# Designing a minibinder against the ribosome maturation factor RimM

The target is the ribosome maturation factor RimM from Clostridiaceae, possibly a single domain of it: MKFLRVGKIVNTHGIKGGLKVVPTTDYPERFEELEYVYLDKTTKLTINKIQYVKNMVIVTFQDYGDINLVEGFKGKALYIDESQRRELPEDTYYIIDLIGIDVYTVDEVYLGKVKDIIQTGPSEVYVIRNDEGKEVMIPAVKEFMPVIDIEAKKIIVKPIEGMI

The starting minibinder, which is the first current lead: NQYAYEYYERILVSVEDGDTTLEDLKAAKTAAAEERKARIAEIKALRKKYDPEDEELQYLYKRAMVGLAAAITMAEAYEKLIELLQ

Here is the predicted structure of the unmutated complex.
């Protein structure tokens, strides 16, 4: 079963089972849409209440309404399974699914693996790094990146002069 | 592309509120096309003198790539909205 990390429990909050969670950069602001999460990929916890506080989420779980029941959760990560992934608009992907994917040109020239994705405003630029440490940047638009295939773990790009 | 979809939605709201006209969209599409041309020329010029140890050149090249991606995404959003309104 494949898991996506959505946050880390950093402390308790109050005496009624509240937990302070730092969400991951890959899954901000969507905790109220979840019915359950997994503690360390093992224990399924049903979400009771969610509250957003600055850079954190305060969560309570059903049947864990006392600080003594949740004190041991500090330092543990929260996950969701694949069935809980929010359906994304067409041509939208989670960054965690894209990092490490092999990238080829339309002429089947290997460029390397996705190292990083730069997201700013309405733009995305993929940073690709080969085994020799050479880096290439490609804008993530259909003109330059016609194929993103998560299942085949393959991206096909159509670079222009100046990109390679 | 989540950011392209969010950008499209923001412009759609502005059109629905009457803050953005069809003529505004046509002008913005033309401006985005000119930005695309300028960023491609900039990328080519910067690539010829690119030095991975030169932090200023790395910054300028990265900025040009981000600008190119943005210009194309913006032009596509404007085109979709122009077609919707005609």
């Amino acid at each position: 079963m494949k898991f996506l990390r959505v946050g880390k429990i950093v402390n308790t909050h109050g005496i009624k089972g509240g937990l302070k969670v730092v969400p991951t950069t890959d899954y901000p602001e969507r905790f109220e849409e979840l019915e359950y999460v997994y503690l360390d990929k093992t224990t399924k916890l049903t979400i009771n209440k969610i509250q957003y506080v600055k850079n954190m989420v305060i969560v309570t779980f059903q049947d864990y309404g006392d600080i003594n029941l949740v004190e041991g959760f500090k330092g543990k990560a929260l996950y969701i399974d694949e069935s809980q992934r929010r359906e994304l608009p067409e041509d939208t992907y989670y960054i965690i699914d894209l990092i490490g994917i092999d990238v080829y040109t339309v002429d089947e020239v290997y460029l390397g693996k996705v190292k990083d994705i730069i997201q700013t405003g309405p733009s995305e630029v993929y940073v690709i790094r080969n085994d020799e440490g050479k880096e290439v940047m490609i804008p993530a638009v259909k003109e330059f990146m016609p194929v993103i295939d998560i299942e085949a773990k393959k991206i096909i790009v159509k670079p222009i002069e100046g990109m390679i | 592309n989540q950011y392209a979809y969010e950008y499209y939605e923001r412009i759609l709201v502005s059109v629905e509120d009457g803050d953005t006209t069809l003529e505004d969209l046509k002008a913005a599409k033309t401006a985005a096309a000119e930005e695309r041309k300028a960023r491609i020329a900039e990328i080519k010029a910067l690539r010829k003198k690119y030095d991975p140890e030169d932090e200023e050149l790395q910054y300028l090249y990265k900025r040009a790539m981000v600008g190119l991606a943005a210009a194309i995404t913006m032009a596509e959003a404007y085109e979709k909205l122009i077609e919707l309104l005609q």

Every structure described here, and every verdict on binding, is a computer prediction rather than a laboratory measurement.

1. Consider binder residue Ile72, on helix 3, which packs against Val141 and Phe144 of the target. The first candidate carries the mutation I72F, exchanging a branched aliphatic side chain for a larger aromatic one. What does the extra bulk do here? Result: very little. I72F is predicted neither to stabilize nor to destabilize the complex noticeably, so the current lead keeps Ile72. Phe72 holds on to Val141 and Phe144 and also reaches target Glu143, but binder Arg36 loses its salt bridge with that same glutamate. The gain and the loss may roughly cancel.

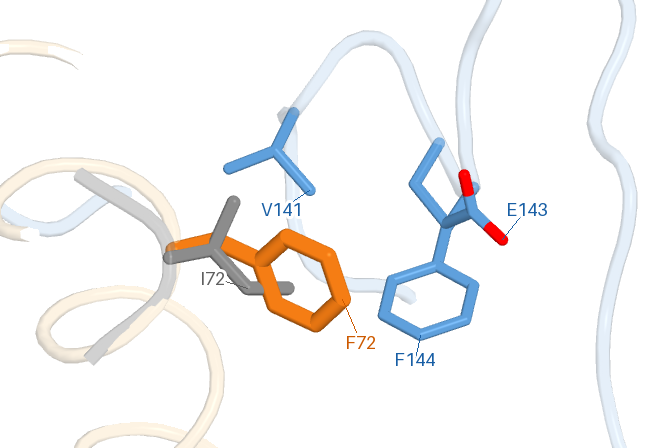
Close-up of I72F with target residues Val141, Glu143 and Phe144; the old side chain is gray, the new one orange and the target's residues blue. In every panel, a dashed line is a polar contact in that particular model; only those that persist from model to model count as bonds in the text.

2. At the binder's first residue, in a loop, the backbone of Asn1 hydrogen-bonds to the backbone of target Asp91, and the residue packs on Glu124. The mutation N1G removes the side chain altogether. How much does the complex depend on it? Result: not measurably, since this candidate is predicted to leave stability about where it was, and Asn1 stays. Gly1 keeps the backbone bond to Asp91 but gives up the packing on Glu124. Meanwhile the backbones of binder Gln2 and Val66 form hydrogen bonds to Glu124 and Ser123, which may make up for the loss.

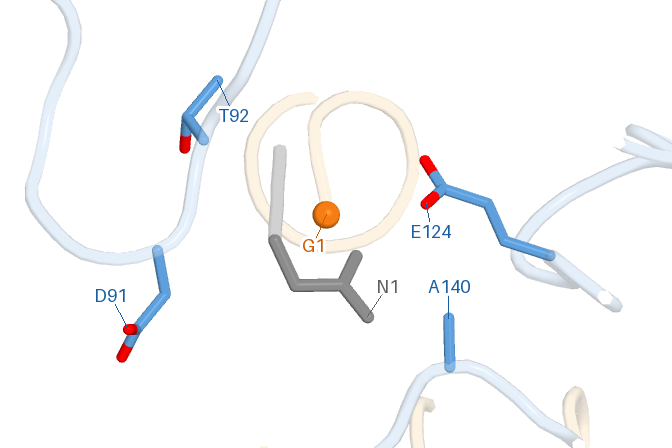
Close-up of N1G with target residues Asp91, Thr92, Glu124 and Ala140.

3. Next door, at the start of helix 1, Gln2 has only a light contact with target Thr92. The mutation Q2T puts a shorter, branched side chain there. Does a different shape matter at this spot? Result: Q2T is predicted to have no clear effect on the stability of the complex, and the current lead is unchanged. Thr2 does pack more fully on Thr92, but one small contact at the edge is probably worth little.

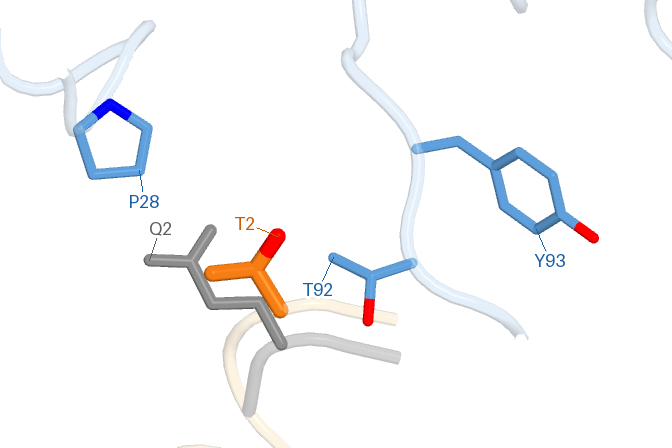
Close-up of Q2T with target residues Pro28, Thr92 and Tyr93.

4. Now helix 2, where Ile43 packs on target Gly162. The mutation I43S replaces a greasy side chain with a small polar one. Can serine do the same work? Result: this candidate is predicted to destabilize the complex, and Ile43 is kept. Ser43 makes only slight contact with Glu161 and Gly162. Nearby, binder Arg47 now packs on Ile164, and Tyr61 packs on Gly162 and hydrogen-bonds to the backbone of Met163, while Met65 loses Met163. The likely reason is that serine offers too little nonpolar surface, and the new neighboring contacts do not make up for it.

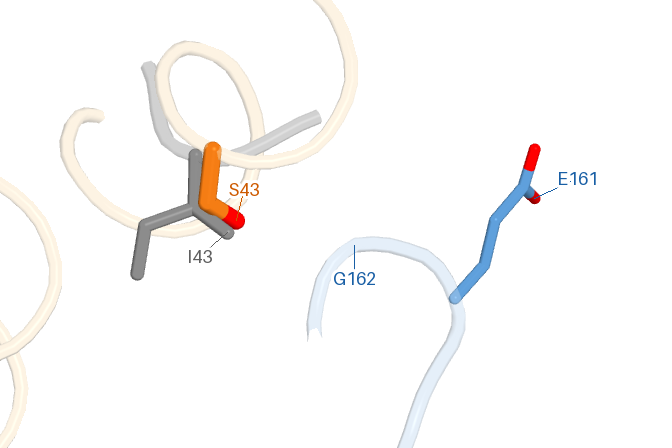
Close-up of I43S with target residues Glu161 and Gly162.

5. Tyr3, on helix 1, packs on target Gln119. The mutation Y3N trades a large aromatic ring for a compact amide. Which suits this stretch of the target better? Result: asparagine. Y3N is predicted to stabilize the complex, and it becomes part of the current lead. The side chain of Asn3 hydrogen-bonds to the backbone of target Gly121, binder Tyr7 now also packs on Gly121, and Ala70 packs on Pro122. Thr73 gives up a hydrogen bond to the backbone of Pro122. A small polar group seems better matched to the exposed backbone here than a bulky ring.

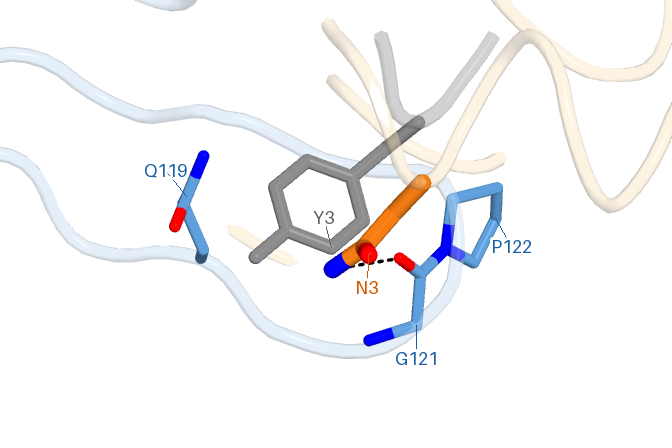
Close-up of Y3N with target residues Gln119, Gly121 and Pro122.

6. Tyr61, on helix 3, does two things: it packs on target Met137, and its side chain hydrogen-bonds to the backbone of Gly162. The mutation Y61F keeps the ring and deletes the hydroxyl. Is the ring enough? Result: apparently not, as Y61F is predicted to destabilize the complex, and Tyr61 remains. Phe61 has only faint contact with Met137 and Gly162. The binder also shifts in its predicted pose: Arg47 picks up a hydrogen bond to the backbone of Gly162 and moves away from the like-charged Lys134, and Val66 loses Thr120. Phenylalanine cannot make the lost hydrogen bond, which probably accounts for part of the result.

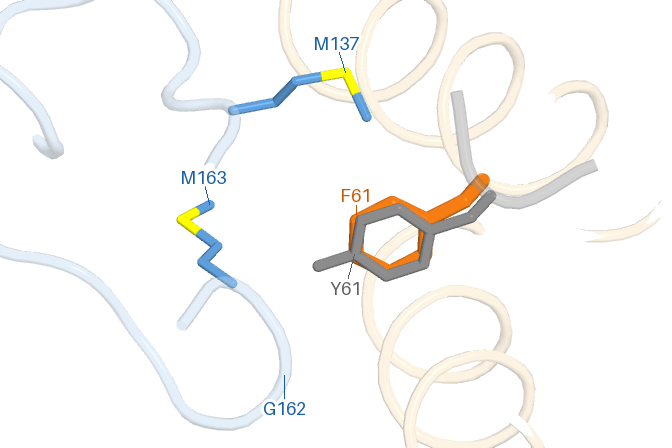
Close-up of Y61F with target residues Met137, Gly162 and Met163.

7. This candidate carries two mutations, Y7H on helix 1 and V66T on helix 3. Tyr7 packs on target Gly121 and Pro122, and Val66 packs on Thr120. Will more polar side chains serve at both places? Result: the pair is predicted to destabilize the complex, so neither mutation is carried forward. Yet His7 still packs on Gly121 and Pro122, and Thr66 keeps Thr120 and adds Val125. The predicted pose shifts, but the contacts do not explain the outcome, and nothing here separates one mutation from the other.

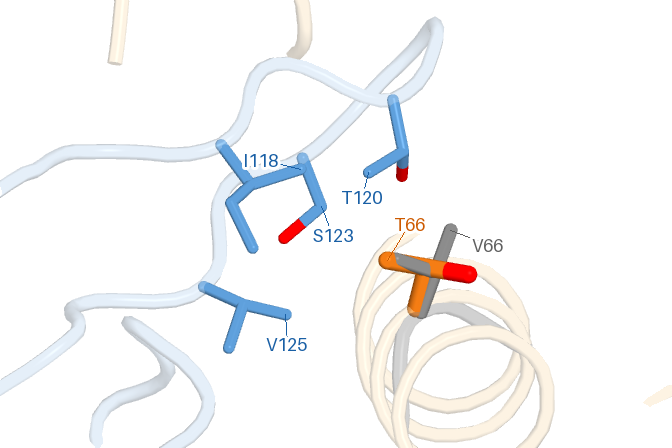
Close-up of V66T, from the candidate that also carries Y7H, with target residues Ile118, Thr120, Ser123 and Val125.

8. Met65, on helix 3, packs on four target residues: Val125, Met137, Pro139 and Met163. The mutation M65I stays nonpolar but is shorter and branched. Is greasiness all that counts? Result: M65I is predicted to destabilize the complex, and Met65 stays. Ile65 still packs on Val125 and Pro139 but loses Met137 and Met163, and binder Tyr61 loses Met137 as well. The shorter side chain probably cannot span the whole patch.

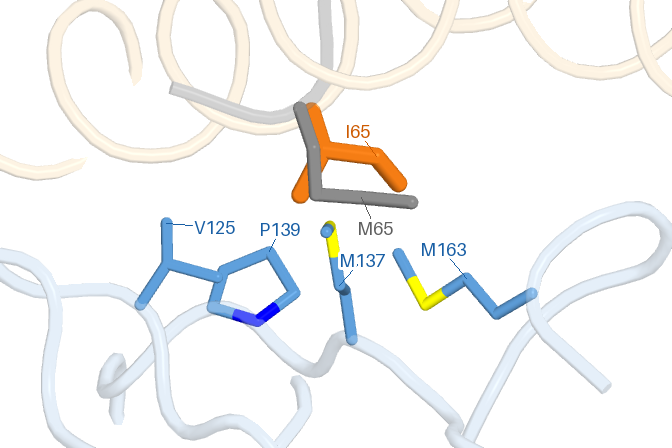
Close-up of M65I with target residues Val125, Met137, Pro139 and Met163.

9. Here two mutations on the binder arrive together, N1D and Y5M. In the current lead Asn1 lightly touches target Asp91, Thr92 and Glu124, while Tyr5, on helix 1, has no steady contact with the target. What follows from a negative charge at the first position and a flexible nonpolar chain at the fifth? Result: the combination is predicted to destabilize the complex, and the current lead stands. The listed contacts are the same as before at both positions. Asp1 does sit near two acidic target residues, so repulsion is a plausible cause, though Y5M may share the blame.

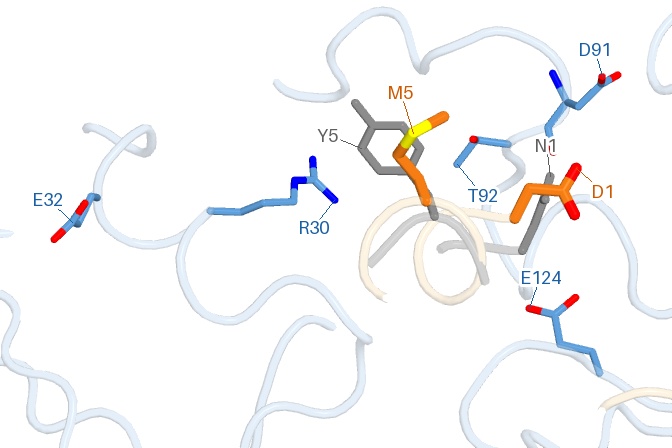
Close-up of N1D and Y5M with target residues Arg30, Glu32, Asp91, Thr92 and Glu124.

10. Another pair: Y5L, again where Tyr5 has no steady contact, and M65R, where Met65 covers Val125, Met137, Pro139 and Met163. How does that nonpolar patch receive a long, positively charged side chain? Result: this candidate is predicted to destabilize the complex severely, and both mutations are dropped. The model does not settle on a reliable placement, so no new contacts can be read. Placing a charge against nonpolar residues is the likelier cause, but the two mutations were not tried apart.

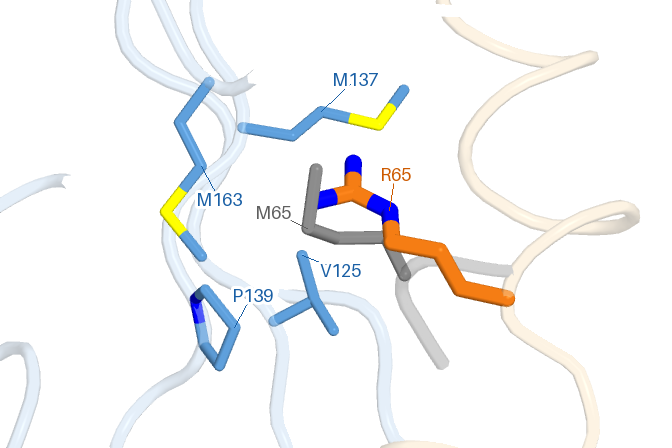
Close-up of M65R, from the candidate that also carries Y5L, with target residues Val125, Met137, Pro139 and Met163.

11. Further along helix 3, Met74 packs on target Pro122. The mutation M74V keeps the side chain nonpolar and shortens it. Does valine still reach? Result: hardly. M74V is predicted to destabilize the complex, and Met74 is retained. Val74 makes only marginal contact with Pro122, and binder Tyr7 stops packing on Gly121. Lost reach is the simplest explanation.

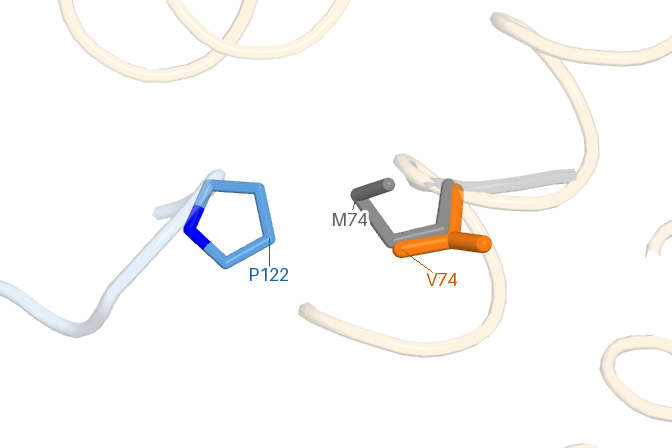
Close-up of M74V with target residue Pro122.

12. Ala70, on helix 3, packs on target Pro122. The mutation A70E introduces a longer, negatively charged side chain beside Thr120, Gly121 and Ser123. Does the added reach pay? Result: on this background, A70E is predicted to destabilize the complex, and Ala70 stays. Glu70 gains a hydrogen bond to Thr120, and the backbone of Asn1 gains one to Thr92. But the pose shifts, and the Asn3 bond to the backbone of Gly121, the Tyr7 packing on Gly121 and the Met74 packing on Pro122 all disappear. The new bonds probably do not repay those losses.

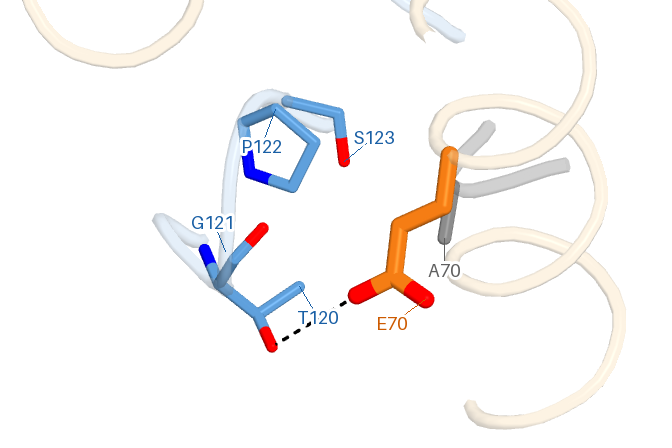
Close-up of A70E with target residues Thr120, Gly121, Pro122 and Ser123.

13. The same A70E now comes with N1S. Ala70 packs on Pro122, and Asn1 lightly touches Asp91, Thr92 and Glu124. Does a small hydroxyl side chain at the first position change the picture? Result: it does. The pair is predicted to stabilize the complex, and both mutations enter the current lead. Ser1 hydrogen-bonds to Glu124, and Glu70 packs on Thr120 and Pro122. Asn3 exchanges its bond to the Gly121 backbone for hydrogen bonds to Gln119, Glu124 and the backbone of Ser123, while Tyr7 loses Gly121. Since A70E alone did poorly, Ser1 appears to matter in this setting, perhaps through its bond to Glu124; N1S by itself remains untried.

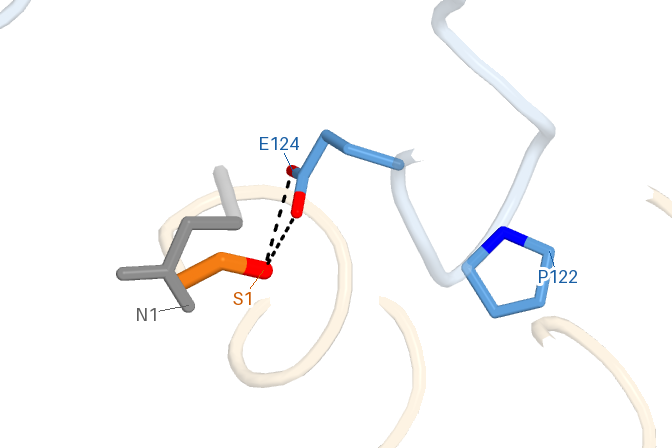
Close-up of N1S, from the candidate that also carries A70E, with target residues Pro122 and Glu124.

14. In the current lead, Asn3 hydrogen-bonds to target Gln119, Glu124 and the backbone of Ser123, and packs on Pro122 and Glu124. This candidate combines N3Y with R63L, at a helix 3 position that has no steady target contact. What happens when the tyrosine returns? Result: the pair is predicted to destabilize the complex by a wide margin, and neither mutation is kept. Tyr3 keeps a hydrogen bond to Gln119 and packs on Gln119 and Pro122, but its contacts with Ser123 and Glu124 are gone, as is Ser1's bond to Glu124. Leu63 touches nothing steadily. The larger ring probably fits this polar network poorly, though R63L could contribute.

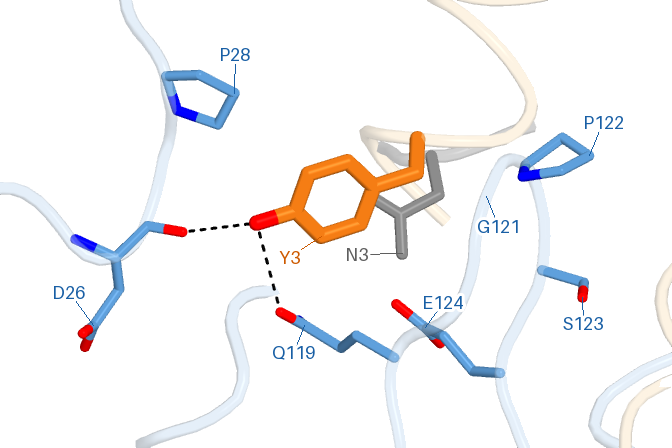
Close-up of N3Y, from the candidate that also carries R63L, with target residues Asp26, Pro28, Gln119, Gly121, Pro122, Ser123 and Glu124.

15. Last come Q2R and K80Q. Gln2 lightly touches target Pro89 and Thr92, and Lys80, on helix 3, has no steady contact. What does a positive charge bring to the second position? Result: the pair is predicted to destabilize the complex, and the current lead keeps Gln2 and Lys80. Arg2 packs on Thr92 but lies close to target Arg86, which has the same charge. Asn3 returns to the backbone of Gly121, losing its bonds to Gln119, Ser123 and Glu124. Repulsion between the arginines is a reasonable suspect, with K80Q not ruled out.

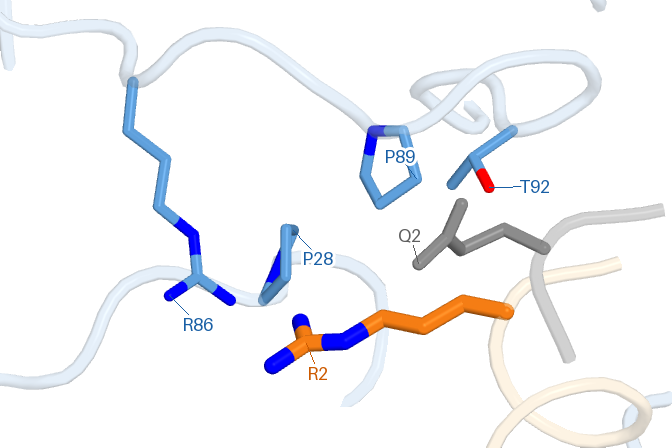
Close-up of Q2R, from the candidate that also carries K80Q, with target residues Pro28, Arg86, Pro89 and Thr92.

The overall best is the design from candidate 13, which carries N1S, Y3N and A70E and is predicted to stabilize the complex greatly relative to the starting design: SQNAYEYYERILVSVEDGDTTLEDLKAAKTAAAEERKARIAEIKALRKKYDPEDEELQYLYKRAMVGLAEAITMAEAYEKLIELLQ

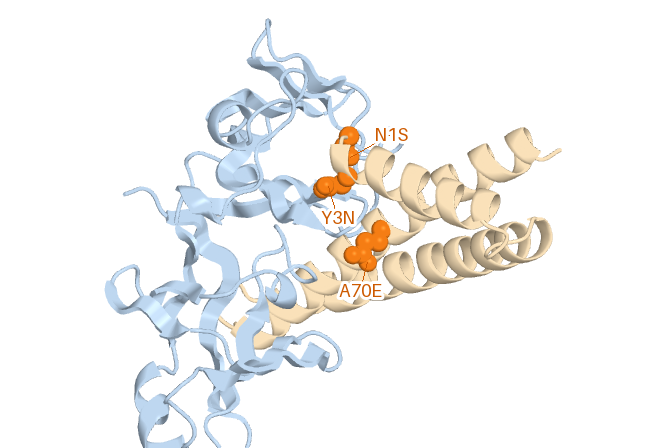
The whole final complex, with the target in pale blue, the binder in pale orange, and the side chains that differ from the start, Ser1, Asn3 and Glu70, as orange spheres.

What does this target want from a binder? Along target residues Gln119 to Glu124, the predictions favor compact polar side chains. Asn3 is preferred to tyrosine, clearly when changed alone and again when the reversal came with R63L. Glu70 is favored alongside Ser1 but not alongside Asn1, so these two positions are best chosen together. Glycine at position 1 made no clear difference in the starting design, while aspartate there, tried only with Y5M, is best avoided near Asp91 and Glu124.

Against Val125, Met137, Pro139 and Met163, the predictions favor a long, flexible, nonpolar side chain, Met65. Isoleucine is too short, and arginine, though tried only with Y5L, looks far worse. Met74 likewise outdoes valine over Pro122. Position 43 wants a nonpolar side chain rather than serine, and position 61 wants tyrosine, with both its ring and its hydroxyl. Position 72 accepts either isoleucine or phenylalanine.

At position 2, threonine is tolerated, but a positive charge near Arg86 is a risk. The roles of Tyr7 and Val66 remain unresolved, because they changed only together.